Target: YbgC/FadM family acyl-CoA thioesterase from Nitrospirota

Target sequence: MGHILKIRIYYEDTDCGGVVYYANYLRYVERARTEFLESRGVSLRALMDEGVYFVVAEASLKYLSPGRYGDILKIETTVDRVGPASIVFRHAISRDLSGEKLVEATVKLGCVSENMKPLRLRQNVLDAVTKGGGMS

Starting minibinder sequence: MSKIIAKLEVKLKDGTPVRLSVTEDGGPTIESTVNRRNFKEFESVVRAFYRENGLPLKEADEFLEALEEFLSN

Predicted complex (target, then binder):
Amino acid sequence: MGHILKIRIYYEDTDCGGVVYYANYLRYVERARTEFLESRGVSLRALMDEGVYFVVAEASLKYLSPGRYGDILKIETTVDRVGPASIVFRHAISRDLSGEKLVEATVKLGCVSENMKPLRLRQNVLDAVTKGGGMS
Amino acid sequence: MSKIIAKLEVKLKDGTPVRLSVTEDGGPTIESTVNRRNFKEFESVVRAFYRENGLPLKEADEFLEALEEFLSN
Repeated sequence: MGHILKIRIYYEDTDCGGVVYYANYLRYVERARTEFLESRGVSLRALMDEGVYFVVAEASLKYLSPGRYGDILKIETTVDRVGPASIVFRHAISRDLSGEKLVEATVKLGCVSENMKPLRLRQNVLDAVTKGGGMS
Repeated sequence: MSKIIAKLEVKLKDGTPVRLSVTEDGGPTIESTVNRRNFKEFESVVRAFYRENGLPLKEADEFLEALEEFLSN
């Protein structure tokens, strides 16, 4: 079960040659992760207000081919693994028109308190990442 | 899609593979796994590859800074 986010690439996303900055893909996957959770009824703001945060513990990155000005990127986000205090998301980024694979990312998140102490996943989070959600 | 012009395959001290290449389009490919413990070594490998192949170091630095921040949050 996954979530699809489409992002149009504007000139501001690219270098002077129209190639998307590699740094921007990190922002795109962060947005995709947020949309995955929010579409399943998990408010990150509400979690933050309750002192629950997610931090990136590890990232596996494959930058395979560049996105370019004018592309529409399709970002498919799926859950790879769920632990008691961790979630591993997989992000597959392709050029929407051609299906060409551009970037793959697998991101391990740890659930933590304000003091960076591990916290168990809240039940609503666990439901969202294991049961496929209802709102998407 | 693009023809590979140069490649580097190395392992970090923790055994993590780093695969880098340069294509005809001039954009490097990058494949690795990074965390807080191996980031500095990964950063050094990426920066050296950009330097050796005439790739823009400023873009490497921007990517590496963003990646470090990504791993810190």

All structures and binding effects below are computed predictions, not measurements.

## Mutant 1: G27W

The predicted binding outlook for G27W is strongly negative. Gly27, in the binder's third strand, only grazes target Tyr22, and with tryptophan there the binder has no reliable modelled position. The large indole may not fit with the strand as it stands. The starting design remains the running best.

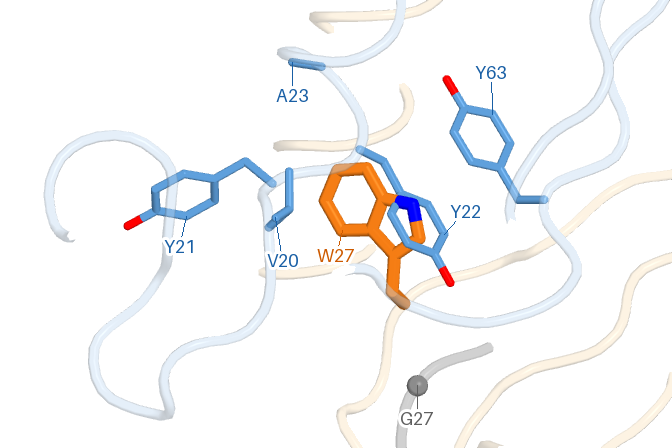
G27W overlaid on the earlier pose near target Tyr21, Tyr22 and Tyr63, with the old side chain gray, the new one orange and target residues blue. These views use one predicted model apiece and draw its polar contacts as dashes; the discussion ignores those that don't recur across predictions.

## Mutant 2: E31D, N35M, E59D

The computed effect of E31D, N35M and E59D on binding, judged against the running best, is a reduction. The shorter Asp31 still meets target Lys62 but no longer reaches Leu64, and Met35 lies against target Glu58 without asparagine's hydrogen bond. Binder Val34 also loses its packing against target Ala59. Asp59 avoids the like charge of target Asp15, but the combined losses apparently outweigh any relief. None is kept.

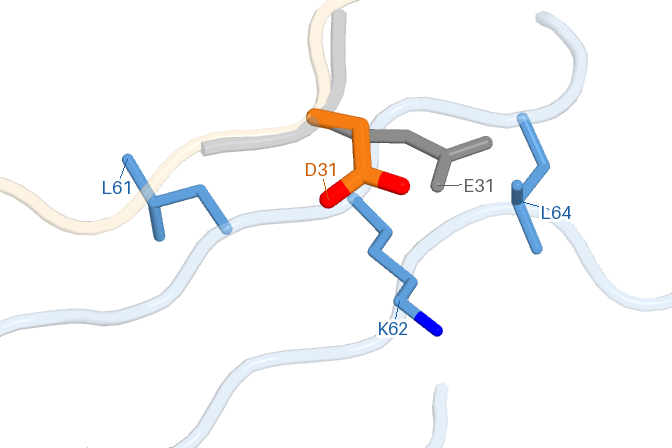
E31D beside target Leu61, Lys62 and Leu64.

## Mutant 3: I30L

The I30L mutant's affinity is estimated to be higher than that of the running best. Leu30 preserves the backbone hydrogen bond and side-chain contact with target Tyr63, while giving up contact with target Tyr22. These contacts do not explain the gain, although leucine's different branching may fit more comfortably. I30L is carried forward.

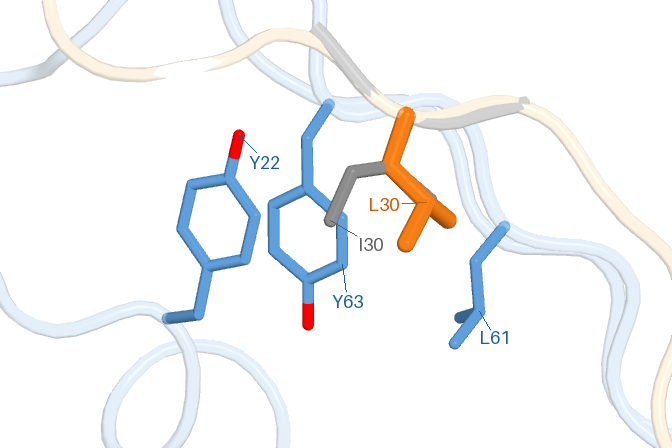
I30L among target Tyr22, Leu61 and Tyr63.

## Mutant 4: G27W

G27W, now in the Leu30 background, is predicted to be highly unfavorable for binding. Gly27 here makes faint contact with target Pro66, and tryptophan again leaves the complex poorly defined. Leu30 alone evidently does not accommodate the larger residue, and the mutant is dropped.

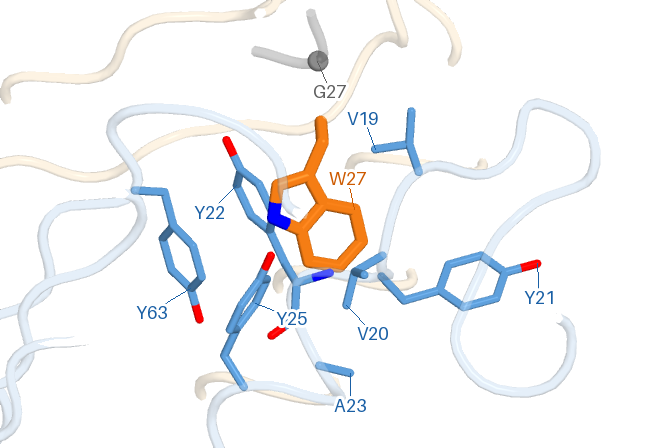
G27W overlaid on the earlier pose near target Val19, Tyr22 and Tyr63.

## Mutant 5: F63D

The F63D mutant is expected to bind the target far worse. Phe63, on the binder's second helix, rests against target Tyr22 and Tyr63. Aspartate retains the Tyr22 contact and hydrogen-bonds to the backbone of target Ala23, but loses Tyr63. That bond probably cannot repay the cost of putting a charge in an aromatic patch. Phe63 stays.

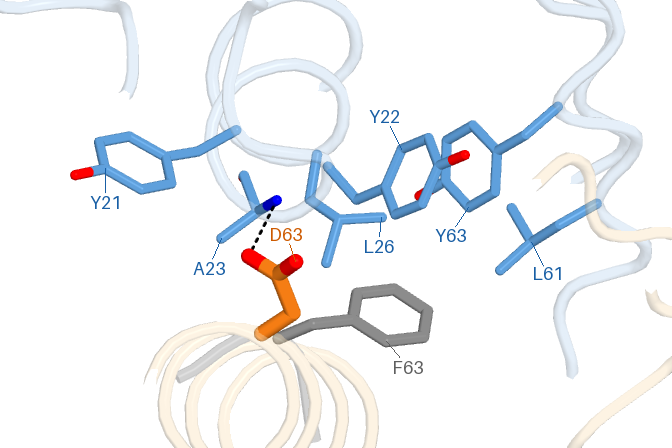
F63D near target Tyr22, Ala23 and Tyr63.

## Mutant 6: G27W, N35T, F70M

For G27W, N35T and F70M together, the modelled binding outlook is strongly negative. In the running best, Asn35 hydrogen-bonds to target Glu58, and Phe70 sits against target Leu26, Val29, Val56 and Val107. The mutant cannot be placed with confidence and is discarded. G27W alone has that effect in this background, so little can be inferred about the other mutations.

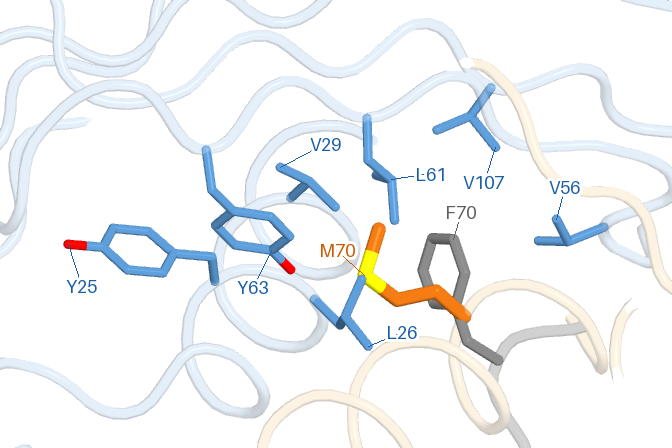
F70M overlaid on the earlier pose among target Leu26, Val29, Val56 and Val107.

## Mutant 7: D25E, F63L, F70Y

Against the running best, the predicted effect of D25E, F63L and F70Y is a large reduction in binding. In a binder loop, Glu25 loses the backbone hydrogen bond that linked Asp25 to target Arg68. Leu63 still meets target Tyr22 and Tyr63. Tyr70 gains a hydrogen bond to target Arg33 and keeps Leu26 and Val56, but loses Val29 and Val107. Poorer hydrophobic packing may contribute, though no single cause is isolated. The set is dropped.

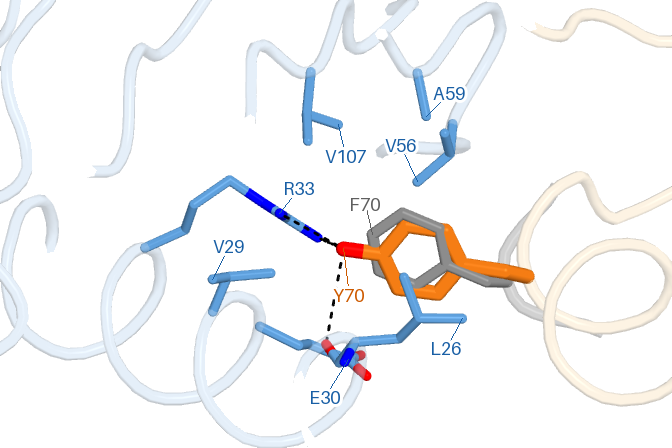
F70Y with target Leu26, Val29, Arg33, Val56 and Val107.

## Mutant 8: T33N

The affinity of T33N is estimated to be far below that of the running best. Binder Thr33 touches target Glu58 and Ser60 and hydrogen-bonds to the latter. Asparagine keeps only the Ser60 interactions, and binder Asn35 loses its hydrogen bond to target Glu58. Threonine's branched side chain favors strand geometry and may hold this segment in place, and it is retained.

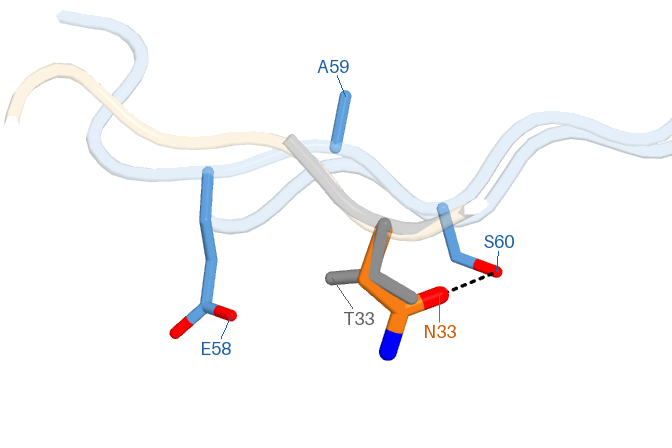
T33N opposite target Glu58, Ala59 and Ser60.

## Mutant 9: L57M

L57M is computed to be neutral for binding. Neither leucine nor methionine at this position in the binder's second helix makes a lasting target contact, which plausibly explains the indifference. The running best keeps Leu57.

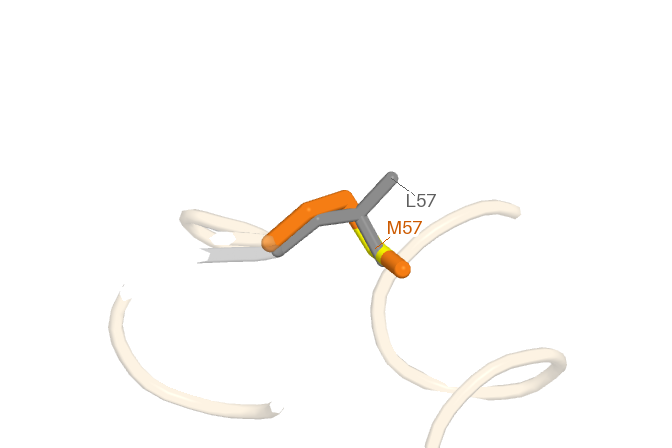
L57M, with no target residue close enough to draw.

## Mutant 10: E31P, E59K, S72G

The mutant carrying E31P, E59K and S72G is predicted to bind far worse. Beforehand, Glu31 lies against target Lys62 and Leu64, Glu59 touches target Tyr21 near Asp15, and Ser72 has no stable contact. Afterward, no dependable arrangement emerges. Proline lacks a backbone amide hydrogen and could distort the binding strand, but its effect cannot be separated from the others. None is adopted.

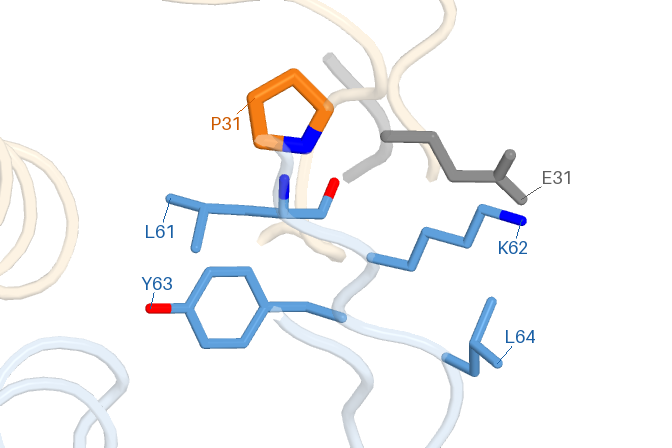
E31P overlaid on the earlier pose beside target Lys62, Tyr63 and Leu64.

## Mutant 11: G27W, P28M, S32A

The predicted binding outlook for G27W, P28M and S32A is positive. Where glycine only brushed target Pro66, Trp27 spreads across target Val19, Tyr22, Ser65 and Pro66. Met28 keeps the backbone hydrogen bond to target Tyr22 and adds packing against it, while Ala32 preserves the backbone pairing with target Leu61. Binder Glu59 now also touches Tyr22 and is no longer close to target Asp15.

Since G27W alone is strongly unfavorable in the models, its value appears to depend on its companions. Replacing the rigid neighboring proline may let the indole settle, although S32A could also contribute. All three mutations join I30L in the running best.

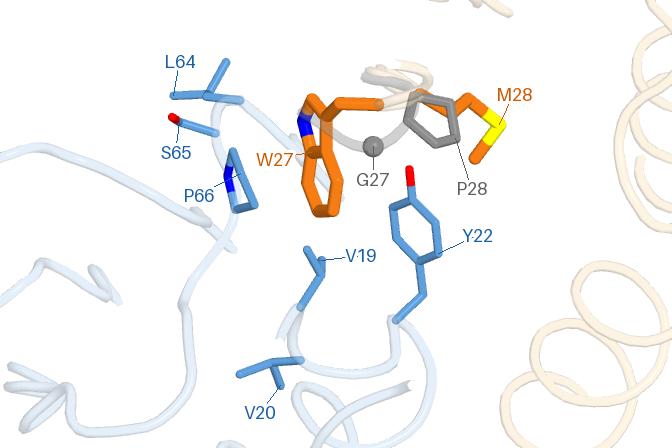
G27W and P28M with target Val19, Tyr22, Ser65 and Pro66.

## Mutant 12: Y50F

The modelled effect of Y50F on binding, relative to the running best, is neutral. Removing the hydroxyl from this residue in the binder's first helix turns a marginal contact with target Tyr22 into a firmer one. However, binder Glu59 again approaches the like-charged target Asp15, possibly offsetting the gain. Tyr50 stays.

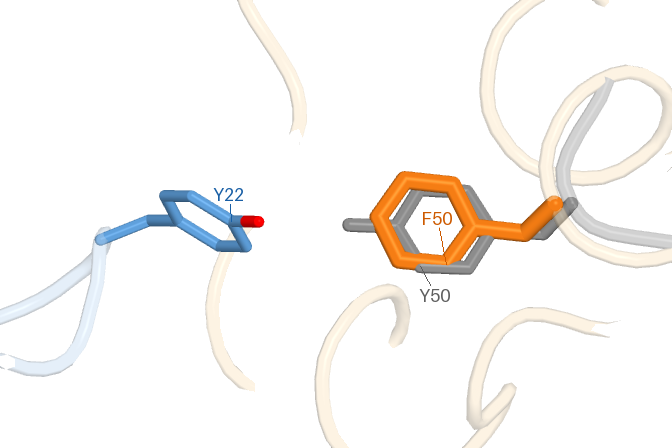
Y50F beside target Tyr22.

## Mutant 13: L71I

The L71I mutant's estimated affinity is close to that of the running best. Near the end of the binder's second helix, both isomers only skim target Val56, so their branching probably matters little. Binder Glu59 loses its contact with target Tyr22 at no evident cost. Leu71 is kept.

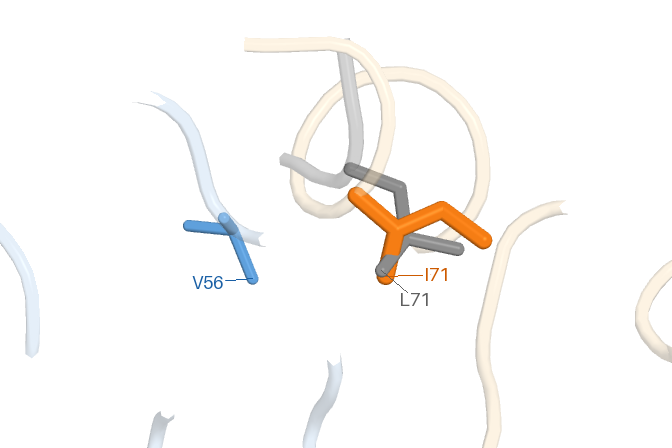
L71I beside target Val56.

## Mutant 14: V34H, R36M, F63E

The combination of V34H, R36M and F63E is predicted to be highly unfavorable for binding. In the running best, Val34 meets target Ala59 through both backbone and side chain, Arg36 lightly touches target Val55, Val56 and Met116, and Phe63 lies against target Tyr22 and Tyr63. The mutant yields no trustworthy complex and is discarded. The charge at binder position 63 recalls F63D, though the other mutations may share responsibility.

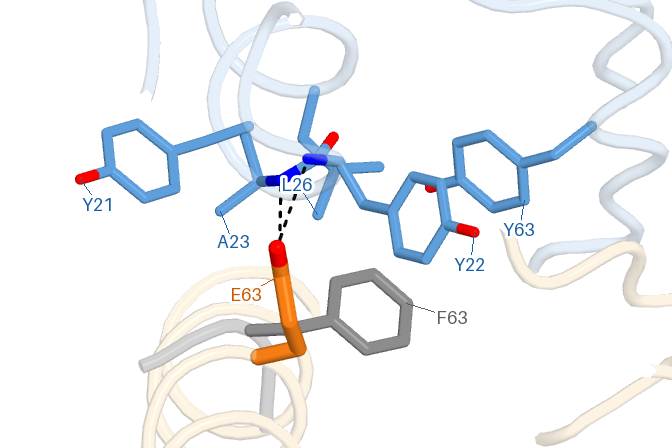
F63E near target Tyr22, Ala23 and Tyr63.

## Mutant 15: W27G, L30I, F70L

The mutant with W27G, L30I and F70L is expected to bind much more weakly. Gly27 gives up tryptophan's broad contact for a slight touch on target Tyr22, while Ile30 maintains the interactions with target Tyr63. Leu70 reaches only target Val56, losing Leu26, Val29 and Val107. New contacts from binder Thr29 to target Tyr63 and binder Phe63 to target Leu61 apparently cannot compensate for the combined changes. The running best is unchanged.

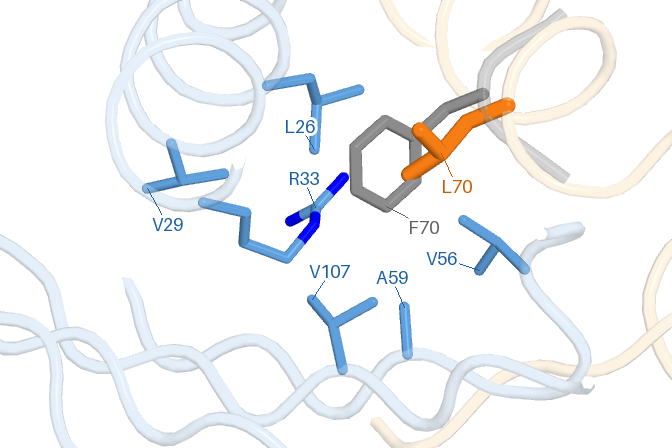
F70L with target Leu26, Val29, Val56 and Val107.

## Mutant 16: F70W

The computed binding outlook for F70W is neutral. Trp70 retains phenylalanine's contacts with target Leu26, Val29, Val56 and Val107 and adds target Ala59, while binder Ala66 loses contact with target Ala23. The patch seems to accept a larger ring without net benefit, and Phe70 remains.

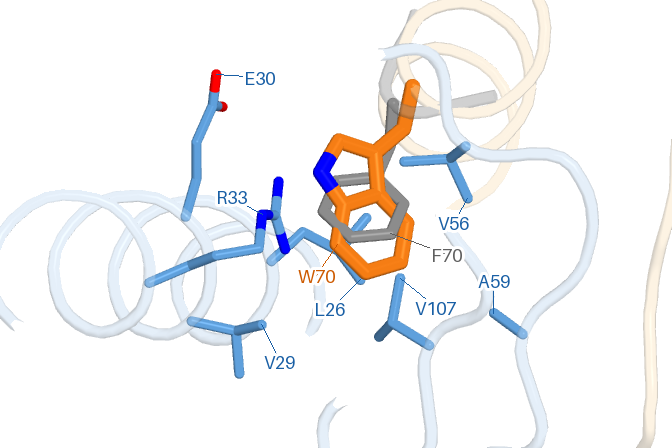
F70W among target Leu26, Val29, Val56, Ala59 and Val107.

## Final design and target preferences

The best design overall is mutant 11, which carries G27W, P28M, I30L and S32A. Its interface is confidently modelled, and it is predicted to bind far better than the starting design.

Final sequence: MSKIIAKLEVKLKDGTPVRLSVTEDGWMTLEATVNRRNFKEFESVVRAFYRENGLPLKEADEFLEALEEFLSN

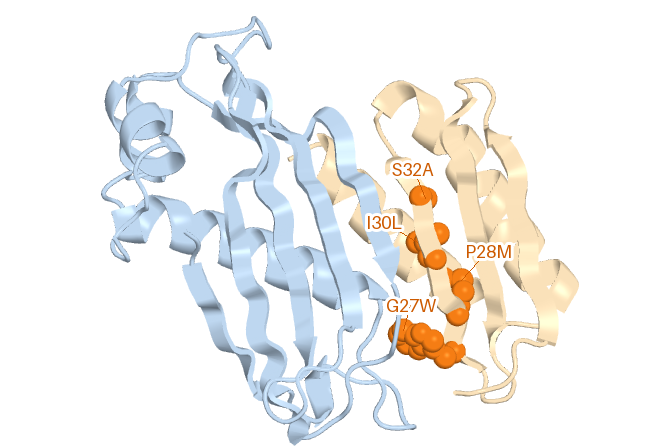
The final complex, with the target pale blue, the binder pale orange and side chains that differ from the start as orange spheres.

The predictions favor a binder that pairs a strand with the target's own. Binder positions 30, 32 and 34 form backbone hydrogen bonds with target Tyr63, Leu61 and Ala59, respectively. Leucine is preferred to isoleucine at 30, and small side chains fit at 32. Binder Thr33 and Asn35 supply hydrogen bonds to target Ser60 and Glu58. At the strand's other end, Trp27 covers the surface around target Tyr22 and Pro66, but is favored only in the design that also has Met28 and Ala32.

On the binder's second helix, the models favor a hydrophobic face: Phe63 against target Tyr22 and Tyr63, Leu67 against target Leu26 and Leu61, and phenylalanine or tryptophan at 70 spanning target Leu26, Val29, Val56 and Val107. Conservative changes at binder positions 50, 57 and 71 make little predicted difference.

The predictions argue against aspartate at binder position 63, asparagine at 33, and tryptophan at 27 on its own. Proline at 31, glutamate at 63, and leucine or tyrosine at 70 also look risky, although that evidence comes only from combined mutations.